Target: the glycoside hydrolase family 97 C-terminal domain-containing protein of Bacteroides thetaiotaomicron, or possibly one domain of it.

Target sequence: MQTLFWYDKPSFYNNEPEITFFENLPTVFDDSTVLLGEPGKQVFMARRKKDDWFVGGITNNNGSNEIITLNFLEPDKTYLAIVYTDDENERTSTHVKCSSFLTDSSQQMKFKLKPSGGVAIHFVPVMRGERIKYKKYKGQWL

Starting minibinder sequence: GEDEQEAVDNFLDDNLEAARKGARSARAELEGLTPGGVEKLLRAVDRREAREPSPAVARLRAILEELRRQ

Predicted starting complex, target first:
Amino acid sequence: MQTLFWYDKPSFYNNEPEITFFENLPTVFDDSTVLLGEPGKQVFMARRKKDDWFVGGITNNNGSNEIITLNFLEPDKTYLAIVYTDDENERTSTHVKCSSFLTDSSQQMKFKLKPSGGVAIHFVPVMRGERIKYKKYKGQWL
Amino acid sequence: GEDEQEAVDNFLDDNLEAARKGARSARAELEGLTPGGVEKLLRAVDRREAREPSPAVARLRAILEELRRQ
Repeated sequence: MQTLFWYDKPSFYNNEPEITFFENLPTVFDDSTVLLGEPGKQVFMARRKKDDWFVGGITNNNGSNEIITLNFLEPDKTYLAIVYTDDENERTSTHVKCSSFLTDSSQQMKFKLKPSGGVAIHFVPVMRGERIKYKKYKGQWL
Repeated sequence: GEDEQEAVDNFLDDNLEAARKGARSARAELEGLTPGGVEKLLRAVDRREAREPSPAVARLRAILEELRRQ
């Protein structure tokens, strides 16, 4: 998870869920902003390519609980948030869980970051009618 | 599954609320559904109508039946 924020790609990619995030990650972005950052503790950054947003977040060796505001998203649009988090219960070698939720710019997303852990999120605008396919984010800790 | 059912129910609730408020865009979103999406939503409408009949539910059903015939 830590490599998602740095754009470093490990030399050993497996059939892990986070590979999809990296495959969709552009090398050049149209916009960039810091969402949250306390020196020595954590940082979250959001970057845009066309209509998509990519968020990466990392924490220090103590871990932390973080809440990010999604006000960087375009108002009045619904997005699918494809979220990659650390989860000891996943059977993959990296222990990364992938989950998806409908969200929008008015919401806050909550993350429990493990020591030296991180999160990656790909926000994709949802097409007309496709909202029926996905459940909403309900404010749960991820 | 349970996530799919929750997604359909969320979609139904949003469209019923829009209909109650008289939003003109509700039909446009319904027109974006696939035939399978129309069928899934009609089943959710059946369940809702059995519990809580209302003019909004009846109107939504009429639109969905029209779309199914296309």

Nothing here was measured, and all structures and binding effects came from a prediction model.

## Variant 1: A7H

With A7H in its first helix, the binder was predicted to bind far worse. Alanine had rested against target K133 and Y134, whereas the histidine variant could not be placed reliably on the target. A ring may have been too large for a spot occupied by a methyl group. The starting sequence remained the working design.

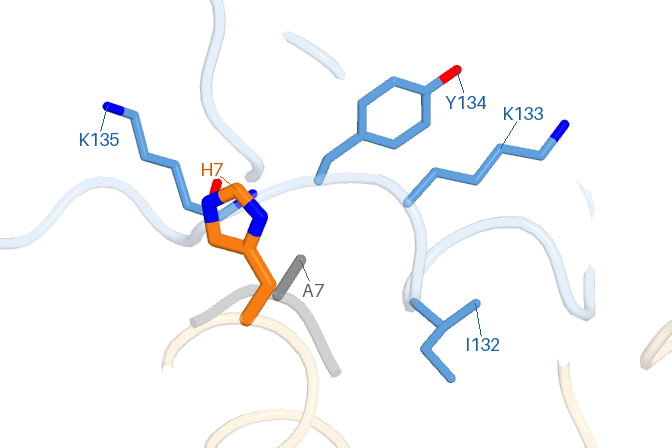
A7H near target I132, K133, Y134 and K135, with the old side chain in gray, the new one in orange and target residues in blue. Each close-up shows one of several predicted models, with close polar atoms joined by dashes; the discussion ignores those that don't recur across predictions.

## Variant 2: E29W

The predicted effect of E29W, in the second helix, was strongly negative. Glutamate had lain against target R128 and formed a salt bridge with R131. With tryptophan, no dependable complex emerged, perhaps because the rigid indole was hard to accommodate beside these arginines. It was dropped.

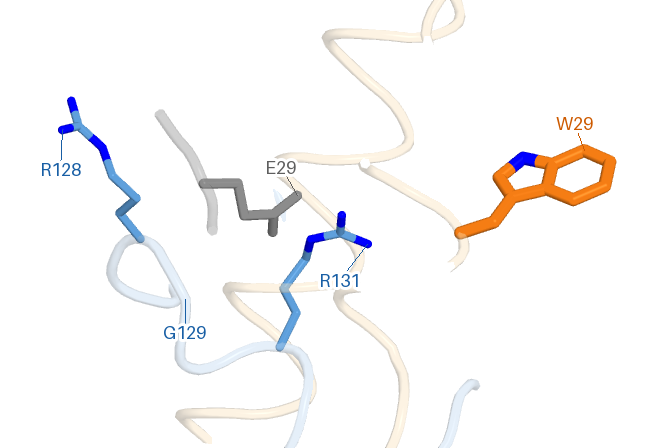
E29W, overlaid on the earlier design's pose, with target R128, G129 and R131.

## Variant 3: N10D

Replacement N10D, in helix 1, was predicted to bind better. Like asparagine, aspartate touched target K136 and hydrogen-bonded to its backbone, but it also formed a salt bridge with K138. Adding negative charge with little change in shape probably suited this lysine-rich loop. This variant became the working design.

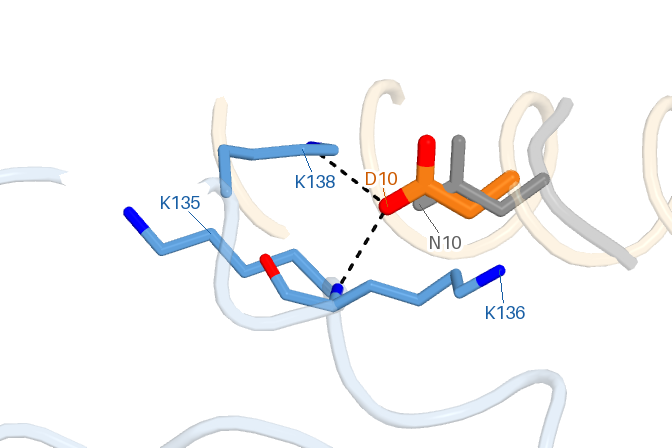
N10D with target K135, K136 and K138.

## Variant 4: D14I

D14I, a turn further along helix 1, was predicted to bind much worse. Aspartate had paired with target R131 and K136, and without it the binder's position was uncertain. Isoleucine cannot compensate those positive charges, a plausible reason for the loss. D14 was retained.

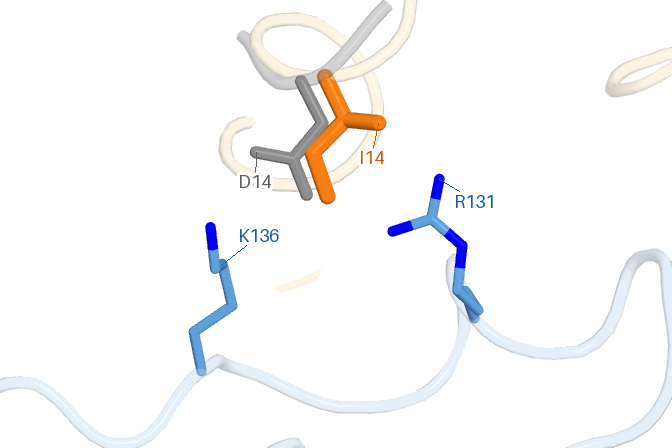
D14I, superposed on the earlier design's pose, with target R131 and K136.

## Variant 5: A7T and E29A

Together, A7T and E29A had a large negative predicted effect. Binder A7 had contacted target K133 and Y134, and E29 had been salt-bridged to R131, but the variant had no trustworthy placement. Threonine added a branch while alanine removed a charge, and this variant could not separate the two effects. Neither was kept.

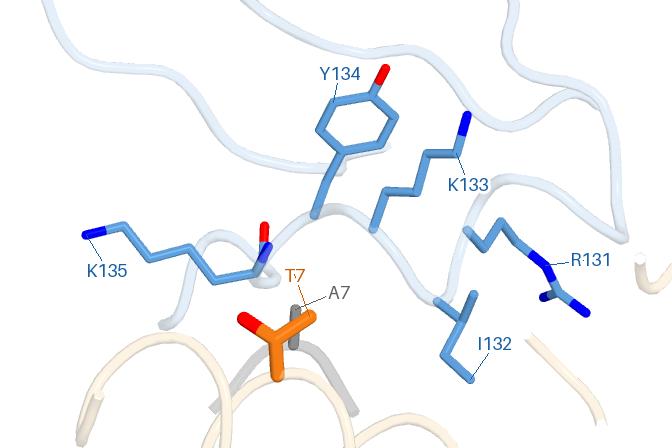
A7T with target R131, I132, K133, Y134 and K135.

## Variant 6: E6K

Reversing a helix 1 charge with E6K gave a binder predicted to bind far worse. Glutamate had leaned on target K135 and paired with K138. Lysine left the binding mode unresolved, probably because it turned attraction to these lysines into repulsion. The working design was unchanged.

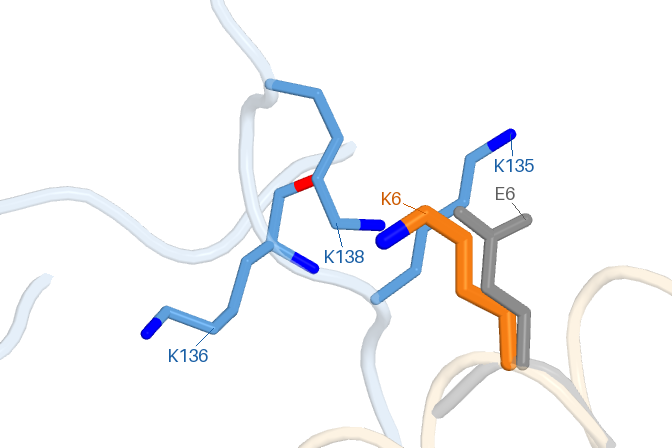
E6K, laid over the earlier design's pose, with target K135, K136 and K138.

## Variant 7: F11L

For F11L, also in helix 1, the predicted effect was negative. Leucine touched target R131 and I132 just as phenylalanine had, so the contacts alone did not explain the decline. A flat aromatic ring may have covered the arginine and isoleucine side chains more fully. F11 stayed.

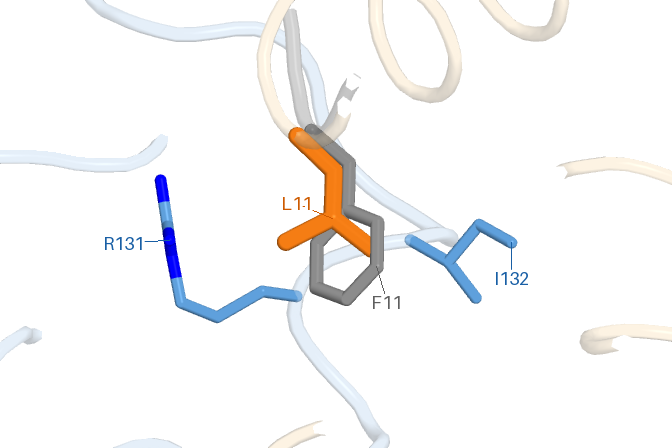
F11L with target R131 and I132.

## Variant 8: F11E and N15W

The variant carrying F11E and N15W was predicted to bind much worse. Binder F11 had covered target R131 and I132, while N15 had no lasting contact, and the new complex was too uncertain to interpret. Losing the aromatic surface could have been responsible, though the added tryptophan could not be excluded. Both were discarded.

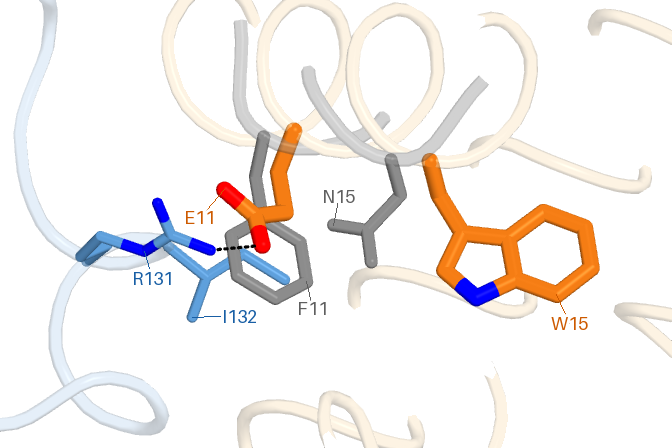
F11E and N15W with target R131 and I132.

## Variant 9: F11I and G32T

Combining F11I with G32T had a strongly negative predicted effect. F11 had sat against target R131 and I132, and G32, in a binder loop, had only grazed R128 and G129. The model found no convincing arrangement for the variant. Isoleucine may have fitted less well than the ring, or threonine may have strained a loop that relied on glycine's flexibility. Neither was carried forward.

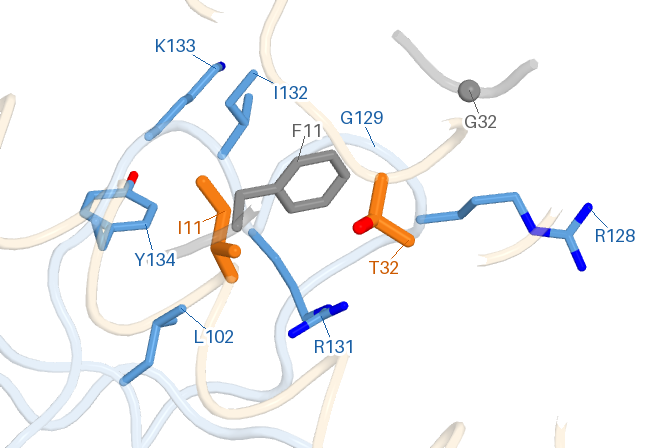
F11I and G32T, overlaid on the earlier design's pose, with target L102, R128, G129, R131, I132, K133 and Y134.

## Variant 10: A7R and A28Q

With A7R and A28Q, the binder was predicted to bind far worse. A7 had met target K133 and Y134, and A28 in helix 2 had brushed R128. No reliable contacts could be read after both were lengthened. Crowding at either site was possible, and the pair was set aside.

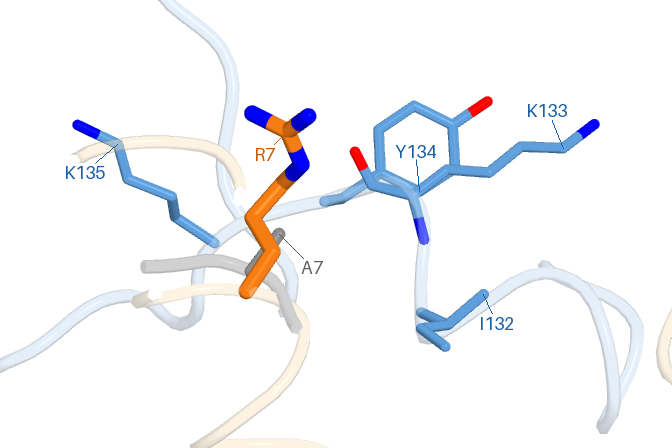
A7R with target I132, K133, Y134 and K135.

## Variant 11: A7N

A7N had a large negative predicted effect. Alanine's fit against target K133 and Y134 gave way to an ill-defined complex. Even a modest polar side chain seemed too much here, so the working design kept A7.

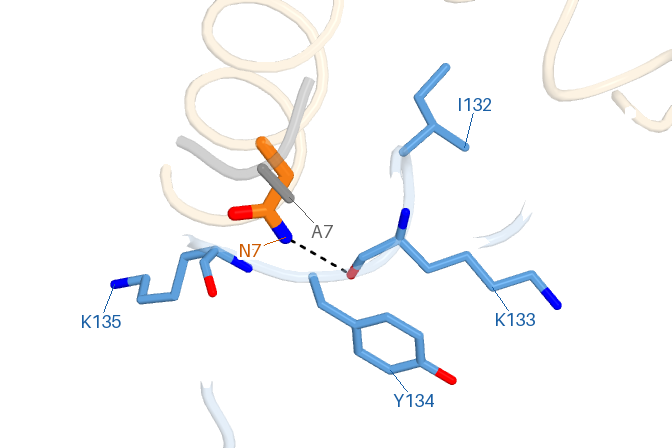
A7N with target I132, K133, Y134 and K135.

## Variant 12: G1S and G37D

G1S and G37D together were predicted to bind better. The binder's first residue made no steady target contact as either glycine or serine. In helix 3, G37 had only skimmed target I132, whereas aspartate settled against it, without forming a salt bridge. That added contact, or the negative charge near a basic surface, may have helped, but neither replacement was tested alone. Both entered the working design.

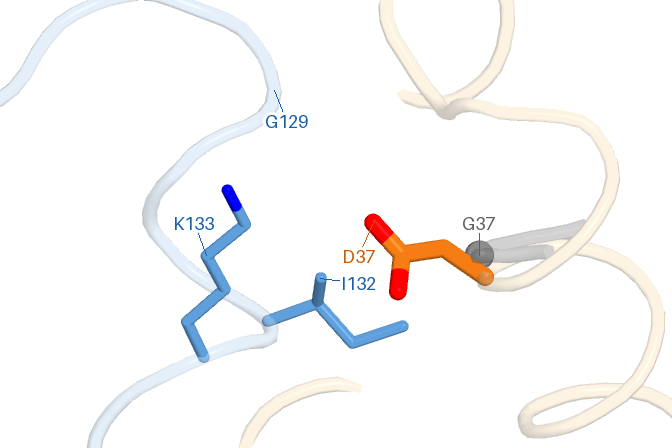
G37D with target G129, I132 and K133.

## Variant 13: A7R

On its own, A7R was predicted to bind far worse than the updated working design. Arginine kept alanine's contacts with target K133 and Y134, reached K135 and hydrogen-bonded to the K133 backbone. These extra contacts did not account for the outcome. Since every larger residue tried here accompanied a steep decline, bulk was the likeliest shared problem, perhaps compounded by arginine's charge among lysines. A7 was kept.

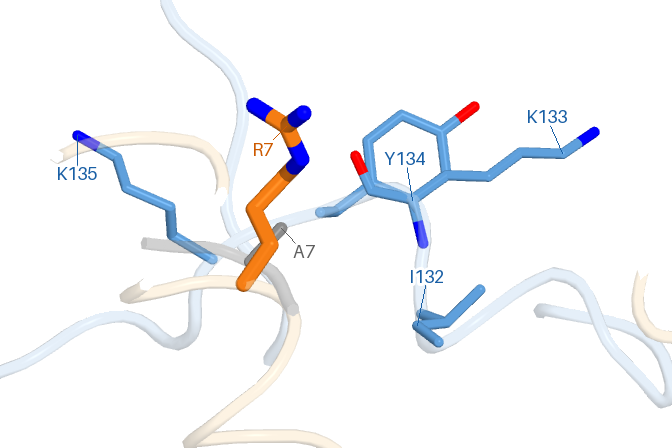
A7R with target I132, K133, Y134 and K135.

## Variant 14: Q5R and E29A

The predicted effect of Q5R with E29A was roughly neutral. Position 5 in helix 1 had no stable target contact before or after. Position 29 lost its salt bridge with target R131 and instead made a backbone hydrogen bond to R128, while binder L33 lost contact with I132.

Unless R5 compensated, the salt bridge was dispensable. That suggested bulk as the trouble with E29W, and A7T as the likelier cause in variant 5. The pair was not adopted.

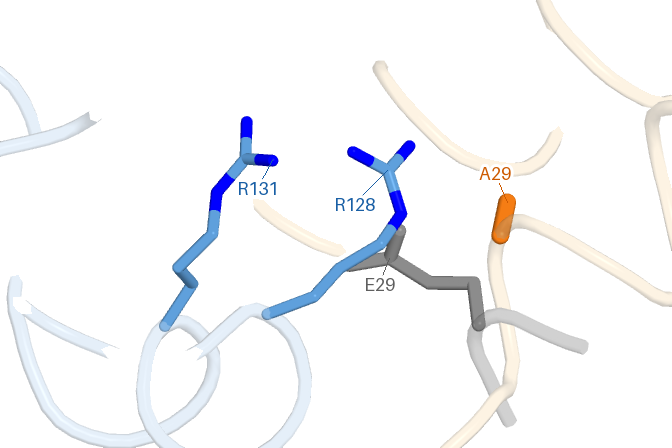
E29A with target R128 and R131.

## Variant 15: R24A

R24A, in helix 2, was predicted to bind about equally well. Neither side chain engaged the target consistently, which fitted the lack of change. The working design retained R24.

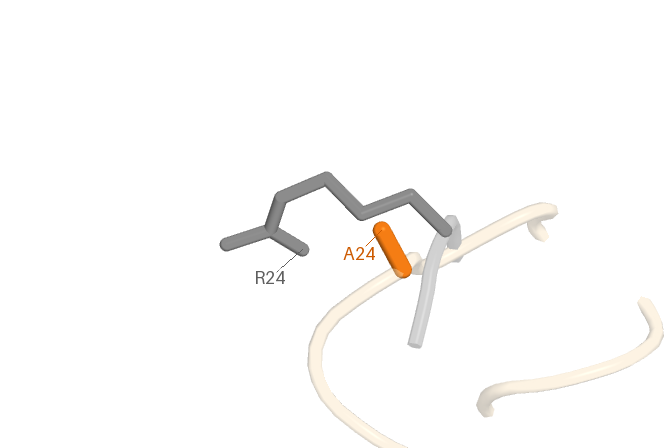
R24A, with no target residue near enough to be drawn.

## Variant 16: N15A

After N15A in helix 1, the binder was predicted to bind better. Neither residue held a target contact, but the interface shifted elsewhere. Binder A28 gained a backbone hydrogen bond to target R128, and E29 gained a salt bridge with R128 and a backbone hydrogen bond to R131. Meanwhile, binder V8 lost touch with I132, and D14 lost its bridge to R131.

Alanine favors helices more than asparagine does, so it may have steadied helix 1 and adjusted how the binder sat. The replacement was kept.

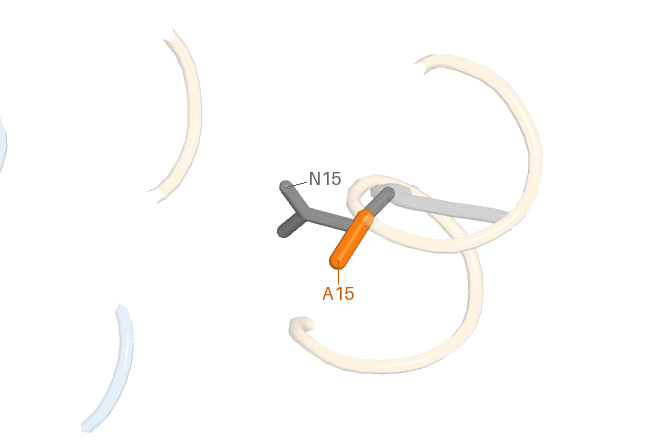
N15A, with no target residue close enough to be shown.

## The final design

The best design overall carried G1S, N10D, N15A and G37D. It was predicted to bind far better than the start, with a confidently modelled interface.

Final sequence: SEDEQEAVDDFLDDALEAARKGARSARAELEGLTPGDVEKLLRAVDRREAREPSPAVARLRAILEELRRQ

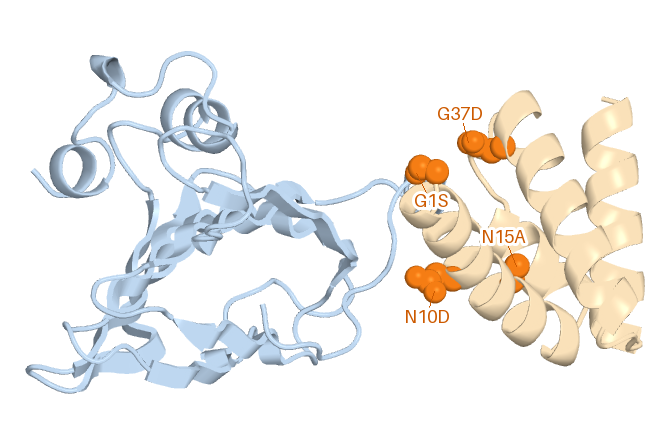
The whole final complex, with the target in pale blue, the binder in pale orange and side chains that differ from the start as orange spheres.

## What the predictions favored

The predictions favored an acidic binder face along the target's basic stretch from R128 to K138. In helix 1, D3 paired with target K135, E6 and D10 with K138, and D14 with K136, while D10 also hydrogen-bonded to the K136 backbone. In helix 2, E29 paired with target R128 and R131, although alanine seemed tolerable there, and A28 made a backbone hydrogen bond to R128.

Among these charges, the model preferred a small alanine at binder position 7, against target K133 and Y134, and an aromatic phenylalanine at 11, against R131 and I132. Binder L33 and D37 also met I132. Outside the contact surface, helix-friendly alanine was favored over asparagine at 15.

The predictions argued against enlarging position 7, even for extra contacts, and against giving up the ring at 11. They also disfavored a positive charge at 6, a hydrophobic replacement for the acid at 14, and a bulky aromatic at 29.